Engineer: What surface does this antibody Fv cover on its target, the copper chaperone CopZ from Mucilaginibacter?

The target sequence is: MNTQVEIFKTDVVQECEAATLIRLLSQHLPHCRINFDLEDCDRILRIESAQQAINLPQVIHIMNRQGYACTLLT

The starting design is: VH: QVQLVQSGSEVKKPGASVKVSCKASGYTSTDAAISWVRQAPGQGLEWMGWINPYLGTKKYGNNLQGRVTVTTDTSTATAYMEVRSLTSDDTAVYYCARSDTGDGDEDWEVWGQGTLVTVSS VL: DVVMTQSPLSLPVTLGQPASISCRSSQSLQLSDGNSYLNWFQQRPGQSPRRLIYKASNRASGVPDRFSGSGSGTTFTLKISRVEAEDVGIYYCMQDYQFPLTFGQGTKVEIK

Computed backbone of the complex, before any changes:
């Protein structure tokens, strides 16, 4: 079982924003677990996939088009 | 059917501000962001700014940031655009349009009728 | 900013004949999903703009099939297979790949 985890730096501020973004991202990534860590200085978006590769440019595009900065952290 | 109805034309002097309203009415206005686009007489379209009322995020054209403010009032389903420190170069028709409806296929399908703002001394 | 360049800027046409407008972007508009984030708009005299094409080649709802879009990456074309009198107006390409959103200069289509 090869789980892929990707983390992104964002500028999301409030938990209500994060909740809305999780719902939107889940529509495009239905087999992923998605959460934010807003206590982190990078305001982390975390996406976990059990089997399918995560389309990184798609995640960044979705976030950018909602008005947020989003960059992959490695 | 969603419609966007804009406020009426305005005449302003240089240095003044103008605030244009864009009221959504009809079936579904709650999921959309609003973009603002202007067109000077005989000129092309210029994107000015964008607001997502659910997330509170905003974006502006790079040459306009600092003079333009976009806001919303969700209780009245109305978006606003304010342009400060007007000059004659700001004379234009100002449009609002629905964007980012979630799937992209409905983006830019609904436009307001336009608001003429004339800046003259 | 992504610069959008249209040609020609003025296009006199004969009714019933084809017309073609090109648009070039200063950077690729193609995302890894295979789509190019390029739109075409029509603005008839005295009216608000109307979207004709989205994602380079998809016809918007209610748009006649004489309008078609093609291209990818940085180079795009709008074609009208047989120009009708109602097609007079100004046509704009616009990218929604990244903020700020940007339009081309416009192409004015007139009947000869």
């Amino acid at each position: 079982m090869n789980t892929q985890v990707e983390i992104f730096k964002t500028d999301v501020v409030q938990e209500c924003e994060a909740a809305t973004l999780i719902r939107l991202l889940s529509q495009h990534l239905p087999h992923c677990r998605i959460n934010f860590d807003l206590e982190d200085c990078d305001r982390i978006l975390r996406i976990e996939s059990a089997q399918q590769a995560i389309n990184l440019p798609q995640v960044i595009h979705i976030m950018n088009r909602q008005g947020y900065a989003c960059t992959l952290l490695t | 059917q969603v419609q966007l109805v804009q406020s009426g034309s305005e005449v302003k002097k240089p240095g003044a501000s103008v605030k244009v309203s864009c009221k959504a009415s009809g079936y579904t206005s709650t999921d959309a962001a609003i973009s603002w686009v202007r067109q000077a007489p005989g000129q092309g379209l210029e994107w000015m700014g964008w607001i997502n009322p659910y997330l509170g995020t905003k974006k502006y054209g790079n040459n306009l940031q600092g003079r333009v403010t976009v806001t919303t009032d969700t209780s009245t389903a109305t978006a606003y655009m304010e342009v400060r420190s007007l000059t004659s170069d700001d004379t234009a028709v100002y449009y609002c349009a629905r964007s980012d409806t979630g799937d992209g296929d409905e983006d830019w399908e609904v436009w307001g009728q336009g608001t003429l703002v004339t800046v003259s001394s | 900013d992504v610069v959008m360049t249209q040609s020609p800027l003025s296009l006199p046409v004969t009714l019933g004949q084809p017309a073609s407008i090109s648009c070039r972007s200063s950077q690729s508009l193609q995302l890894s999903d295979g789509n190019s984030y390029l739109n075409w708009f029509q603005q008839r005299p005295g009216q608000s703009p109307r979207r004709l094409i989205y994602k380079a080649s998809n016809r918007a709802s209610g748009v006649p099939d004489r309008f078609s879009g093609s291209g990818s990456g940085t180079t795009f074309t709008l074609k009208i297979s047989r120009v009708e009198a109602e097609d007079v107006g100004i046509y704009y390409c616009m990218q929604d790949y990244q903020f700020p959103l940007t339009f081309g200069q416009g192409t004015k289509v007139e009947i000869k």

Analyst: It covers a mostly helical face and the adjoining loops. All structures and outcomes here are computed predictions, plausible but untested by experiment. Numbering is sequential along each chain, and residues without a heavy-chain or light-chain label belong to the target.

Engineer: With the start as our working design, what does light-chain F99Y do?

Analyst: It is predicted to be very harmful. Light-chain Phe99 rests against target Arg65, and the mutant has no reliable placement on the target. The added hydroxyl may be hard to accommodate there.

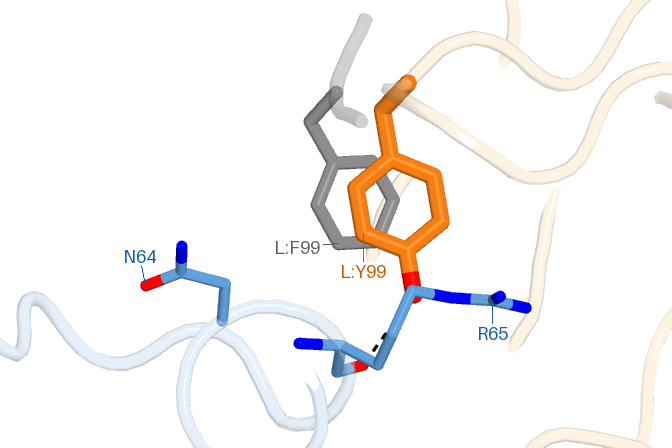
Light-chain F99Y is shown near target Asn64 and Arg65, with the old side chain gray, the new one orange and target residues blue. The close-ups each come from a single predicted structure, whose polar contacts are dashed; the discussion ignores those that don't recur across predictions.

Engineer: What about heavy-chain L55F?

Analyst: The prediction is severe harm. In CDR-H2, heavy-chain Leu55 nestles among target Glu17, Thr20, Leu21, Gln66 and Tyr68. Phenylalanine leaves the docking uncertain, perhaps because a rigid ring fits this patch poorly.

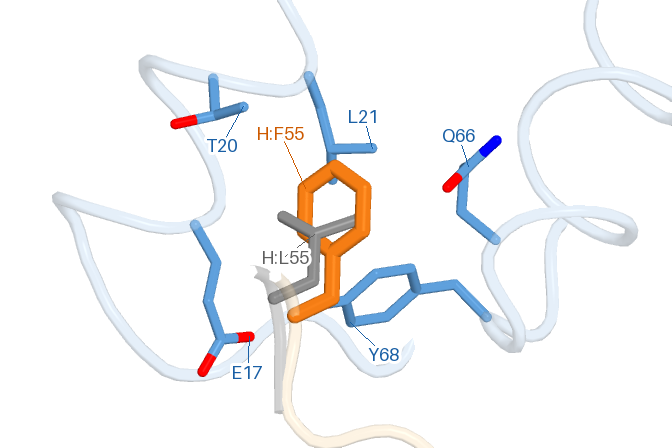
Heavy-chain L55F is shown with target Glu17, Thr20, Leu21, Gln66 and Tyr68.

Engineer: And heavy-chain W50F?

Analyst: That is also predicted to be very harmful. Heavy-chain Trp50 in CDR-H2 lies against target Gln66 and Gly67. No dependable complex emerges with phenylalanine, whose smaller ring may not span the same space.

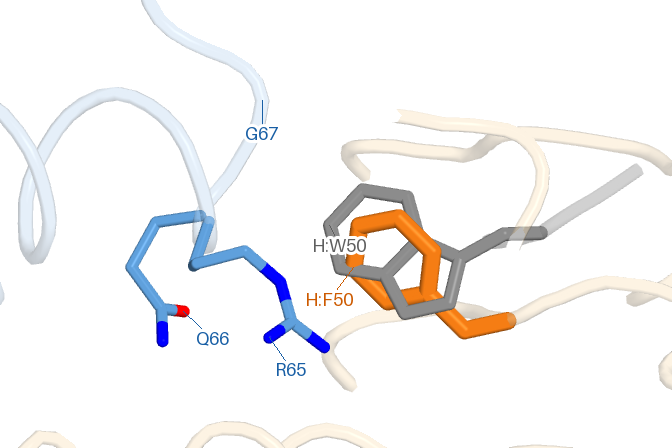
Heavy-chain W50F appears beside target Arg65, Gln66 and Gly67.

Engineer: How do heavy-chain W50N, light-chain S32L and light-chain Y97H fare together?

Analyst: They are predicted to be highly harmful. The mutant gives up the tryptophan ring and the hydroxyl of light-chain Ser32, a CDR-L1 residue that hydrogen-bonds to target Asn55 and touches Pro57. Light-chain Tyr97 only grazes target His61 and Arg65 beforehand. The new contacts are unresolved, and no single mutation can be blamed.

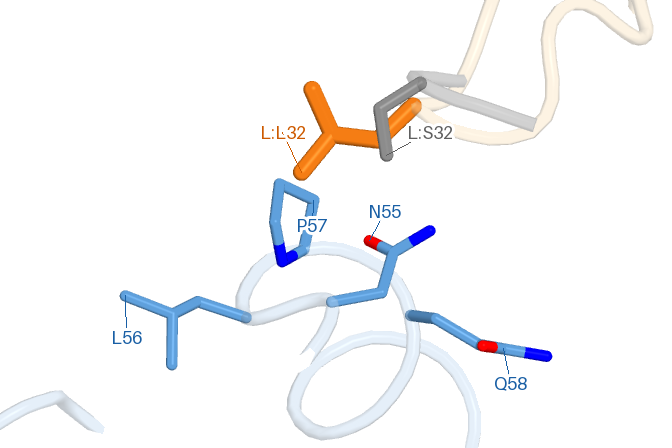
Light-chain S32L is shown with target Asn55, Leu56, Pro57 and Gln58.

Engineer: What happens with heavy-chain T57V?

Analyst: A strongly harmful effect is predicted. Heavy-chain Thr57 in CDR-H2 hydrogen-bonds to the backbone of target Gln66 and sits against Gly67 and Tyr68. Valine has nearly the same shape yet yields no trustworthy arrangement, which suggests that the hydroxyl matters.

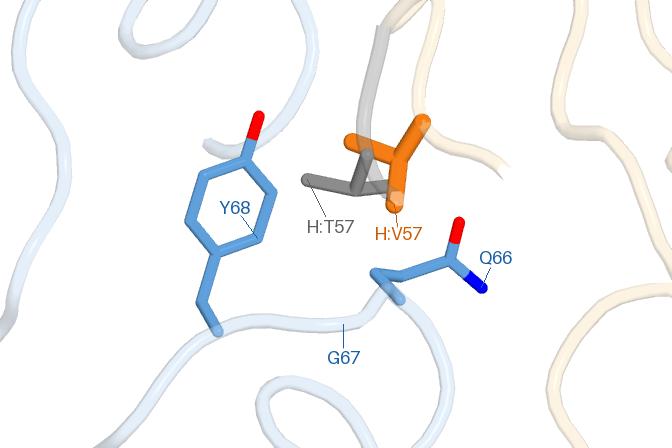
Heavy-chain T57V appears with target Gln66, Gly67 and Tyr68.

Engineer: And heavy-chain L55D?

Analyst: This mutation is predicted to be very harmful. Leucine's packing gives way to an uncertain complex. Aspartate would bring a negative charge near target Glu17 and the nonpolar Leu21. Taken with the phenylalanine result, this suggests the patch needs both hydrophobicity and a particular shape.

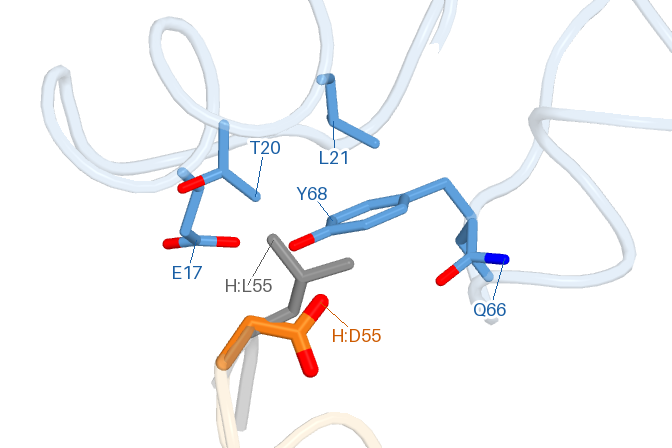
Heavy-chain L55D is shown among target Glu17, Thr20, Leu21, Gln66 and Tyr68.

Engineer: What of T57I, D100P and G102S, all heavy-chain mutations?

Analyst: Together they are predicted to be severely harmful. Isoleucine lacks threonine's hydroxyl, and proline cannot form the salt bridge from heavy-chain Asp100 in CDR-H3 to target Arg65. Heavy-chain Gly102 merely brushes target His28. Either polar loss could explain why the mutant finds no clear position.

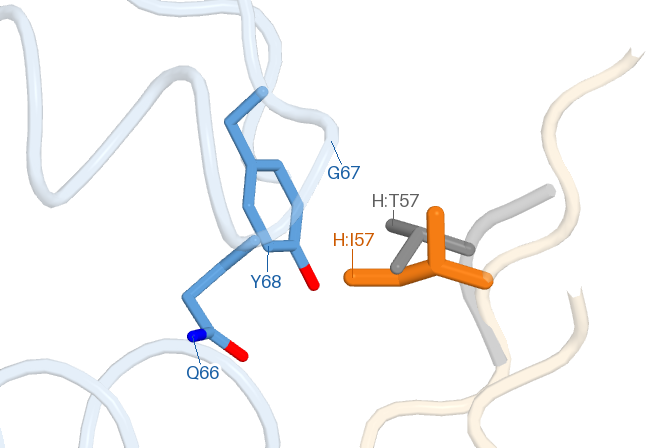
Heavy-chain T57I appears beside target Gln66, Gly67 and Tyr68.

Engineer: Suppose we combine heavy-chain D100Y with light-chain L31K and Y37L?

Analyst: That set is predicted to be very harmful. It removes the acidic partner of target Arg65 and alters CDR-L1, where light-chain Leu31 meets target Pro57 and His61, and light-chain Tyr37 also leans on that histidine. The resulting complex is unreliable, and the effects cannot be separated.

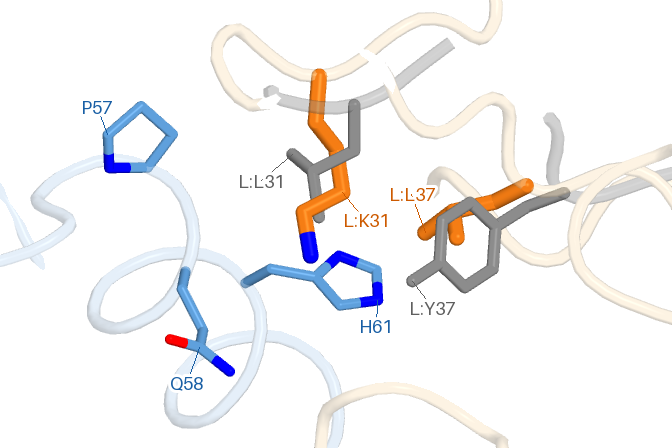
Light-chain L31K and Y37L are shown with target Pro57, Gln58 and His61.

Engineer: How about heavy-chain T57W and D100E with light-chain Y97G?

Analyst: Again the prediction is very harmful, with no settled docking. Tryptophan may crowd the target loop at Gly67, glutamate keeps the charge facing target Arg65 but lengthens its reach, and glycine may loosen CDR-L3. Any of these could contribute.

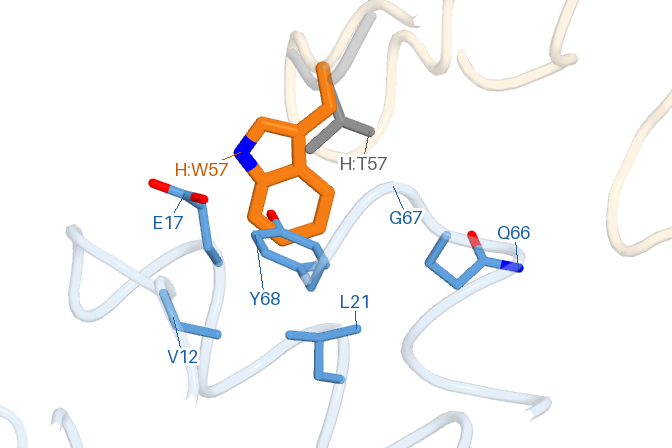
Heavy-chain T57W appears with target residues including Gln66, Gly67 and Tyr68.

Engineer: What do light-chain L31I, Y37F and D96T do?

Analyst: They are predicted to be harmful, though less drastically. Light-chain Ile31 touches target Gln58 instead of Pro57 and His61. Light-chain Phe37 still meets His61, and light-chain Thr96 keeps the backbone hydrogen bond to Arg65.

Elsewhere, the backbone of heavy-chain Thr101 gains a hydrogen bond to Arg65, and heavy-chain Asp103 gains one to His61. However, heavy-chain Asp100 loses its salt bridge and heavy-chain Trp50 leaves Gly67, losses that may outweigh the gains. The working design remains the start.

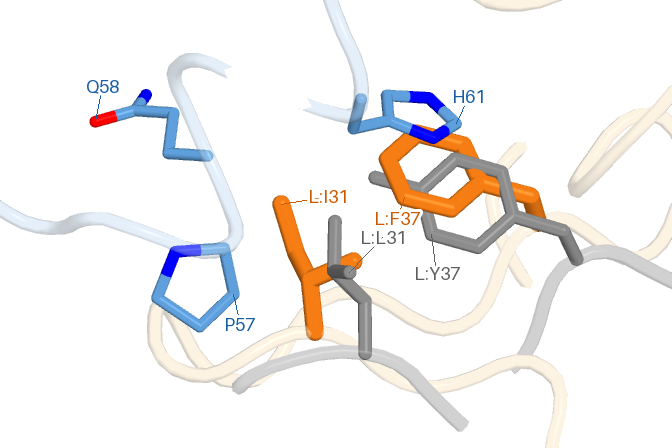
Light-chain L31I and Y37F are shown near target Pro57, Gln58 and His61.

Engineer: And heavy-chain A33Y and L55F with light-chain Y97F?

Analyst: This combination is predicted to be highly harmful. Heavy-chain Ala33 in CDR-H1 has no consistent target contact, light-chain Tyr97 has only glancing ones, and the mutant cannot be placed reliably. Heavy-chain L55F is very harmful alone, so it may suffice to explain this.

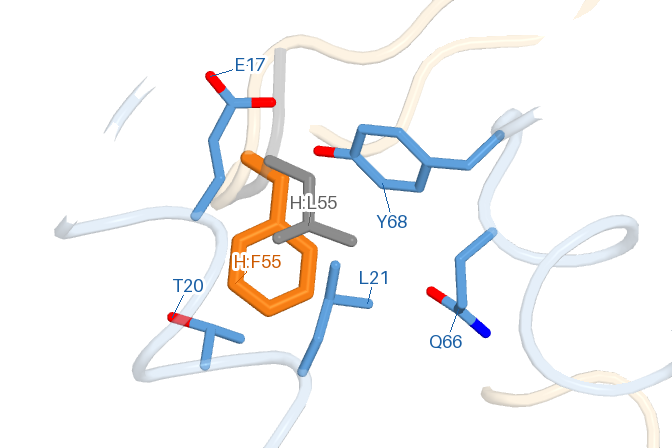
Heavy-chain L55F appears among target Glu17, Thr20, Leu21, Gln66 and Tyr68.

Engineer: What does light-chain L31D do?

Analyst: Severe harm is predicted. Leucine covers the rings of target Pro57 and His61, whereas aspartate gives no convincing complex. A short, charged side chain probably pays too much to shed water against those rings.

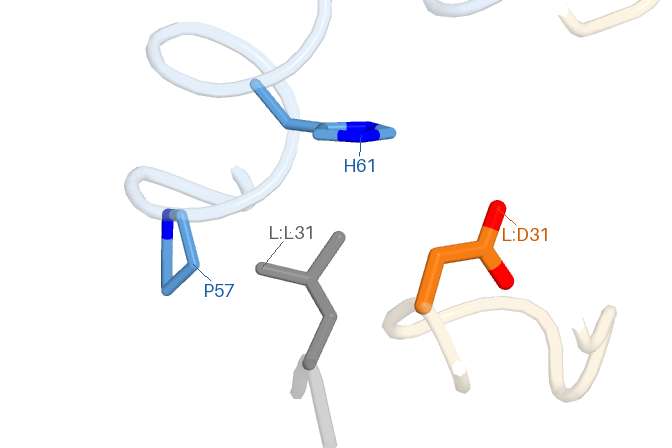
Light-chain L31D is shown with target Pro57 and His61.

Engineer: What about light-chain Y37F alone?

Analyst: It is predicted to be helpful, and this mutant becomes the working design. The ring lies against target His61 before and after, so the contacts do not explain the gain. Possibly the hydroxyl is partly buried without a good partner. The earlier harm from the trio containing this mutation likely comes from its companions or from the combination.

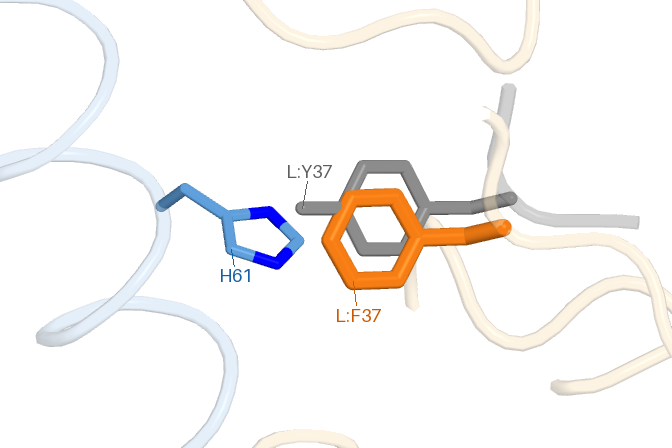
Light-chain Y37F appears beside target His61.

Engineer: On that background, what does light-chain D33N do?

Analyst: It is predicted to be very harmful, so it is dropped. Neither side chain at this CDR-L1 position holds a lasting target contact, but neighboring light-chain Ser32 loses its packing against target Pro57. The aspartate may help shape the loop, though the contacts hardly explain so large an effect.

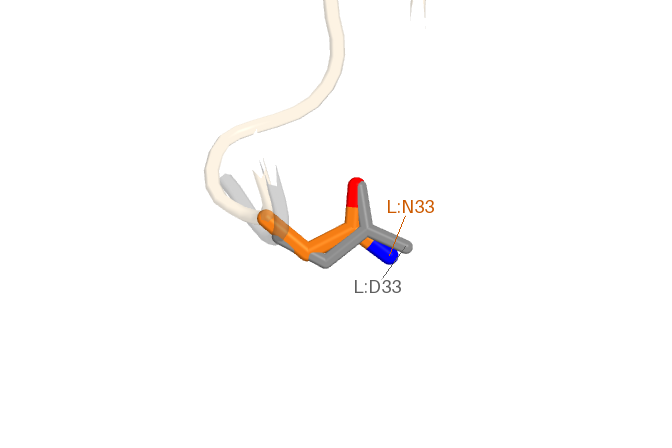
Light-chain D33N is shown with no target residue close enough to draw.

Engineer: How do heavy-chain Y54Q and G102R fare with light-chain D96S?

Analyst: The set is predicted to be helpful, and all three join the working design. Neither heavy-chain position has a steady target contact beforehand. Now heavy-chain Gln54 touches target Thr20 and hydrogen-bonds to Arg23, which also gains a salt bridge from heavy-chain Asp103. Light-chain Ser96 retains the backbone hydrogen bond to Arg65.

Heavy-chain Arg102 puts a positive charge near target Arg23, which would normally be unfavorable. The new polar contacts may outweigh that repulsion, but no mutation can be credited individually.

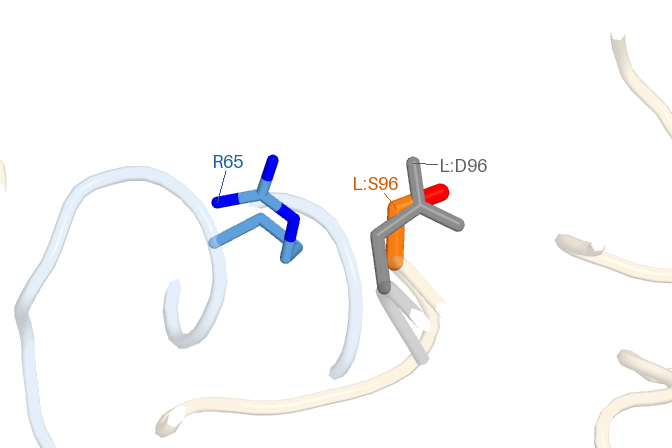
Light-chain D96S appears with target Arg65.

Engineer: What happens with heavy-chain W108L?

Analyst: It is predicted to be harmful and is not kept. Neither residue at this CDR-H3 position steadily touches the target, yet heavy-chain Asp100 loses its salt bridge to Arg65, against which heavy-chain Glu106 now rests. Heavy-chain Gln54 switches its hydrogen bond from Arg23 to Thr20, and heavy-chain Arg102 is no longer close to Arg23. The tryptophan probably supports the loop's shape.

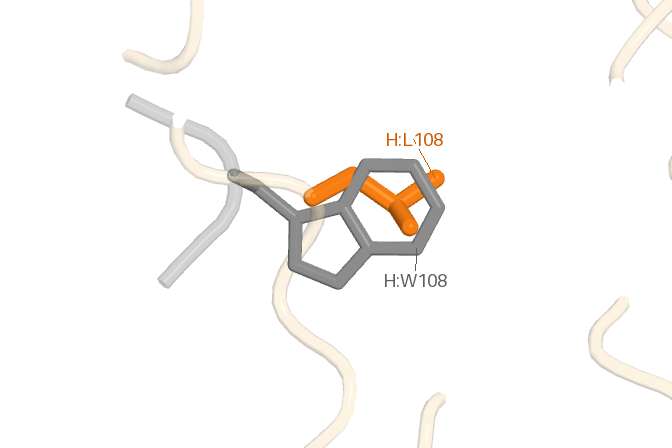
Heavy-chain W108L is shown with no target residue near enough to draw.

Engineer: And heavy-chain W108L with light-chain D33N and Y97F?

Analyst: The prediction is harmful, so the working design stands. There, light-chain Tyr97 makes a backbone hydrogen bond to target His61, while phenylalanine only rests against it. Light-chain Asp33 skims target Asn55 and Gln58, and asparagine skims only Asn55. Heavy-chain Asp31 gains a salt bridge to Arg23, but heavy-chain Asp100 and Asp103 both lose theirs, which may be the greater cost.

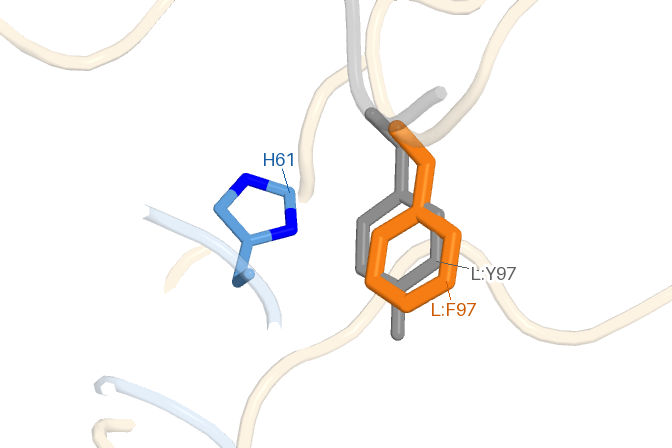
Light-chain Y97F appears beside target His61.

Engineer: Which design comes out best overall?

Analyst: The one carrying heavy-chain Y54Q and G102R with light-chain Y37F and D96S. It is predicted to be far better than the start, and its interface is modelled with confidence.

Its sequence is: VH: QVQLVQSGSEVKKPGASVKVSCKASGYTSTDAAISWVRQAPGQGLEWMGWINPQLGTKKYGNNLQGRVTVTTDTSTATAYMEVRSLTSDDTAVYYCARSDTRDGDEDWEVWGQGTLVTVSS VL: DVVMTQSPLSLPVTLGQPASISCRSSQSLQLSDGNSFLNWFQQRPGQSPRRLIYKASNRASGVPDRFSGSGSGTTFTLKISRVEAEDVGIYYCMQSYQFPLTFGQGTKVEIK

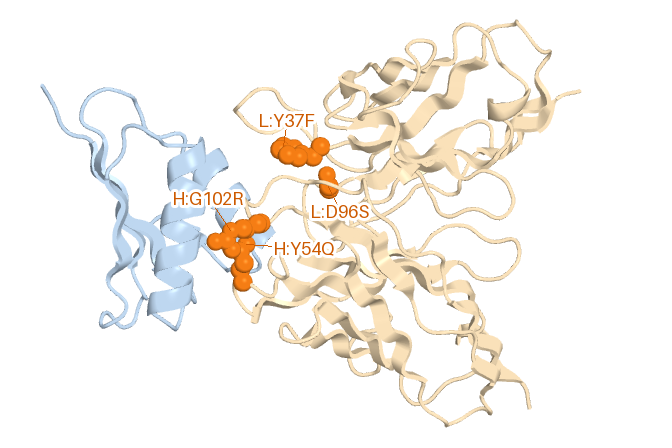
The final complex is shown with the target pale blue, the binder pale orange and side chains that differ from the start as orange spheres.

Engineer: What does this target want from a binder?

Analyst: Around target Gln66 to Tyr68, the predictions favor a closely fitted CDR-H2: a broad ring at heavy-chain Trp50, an aliphatic side chain at heavy-chain Leu55 and a small hydroxyl-bearing one at heavy-chain Thr57. Heavy-chain Asn52 adds a hydrogen bond to Gln66.

At target Pro57 and His61, they favor nonpolar cover from light-chain Leu31 and Phe37, with light-chain Ser32 bonding to nearby Asn55. The target's arginines appear to suit acidic and polar partners. Arg65 pairs with heavy-chain Asp100, alongside the light-chain Phe99 ring and the light-chain Ser96 backbone, while Arg23 pairs with heavy-chain Gln54 and Asp103.

The predictions argue against putting aspartate in place of either contacting leucine, swapping heavy-chain Leu55 for a ring, shrinking heavy-chain Trp50, removing the hydroxyl of heavy-chain Thr57 or adding one to light-chain Phe99. They also favor keeping light-chain Asp33 and heavy-chain Trp108, which have little direct contact with the target but seem to hold the contacting loops in place.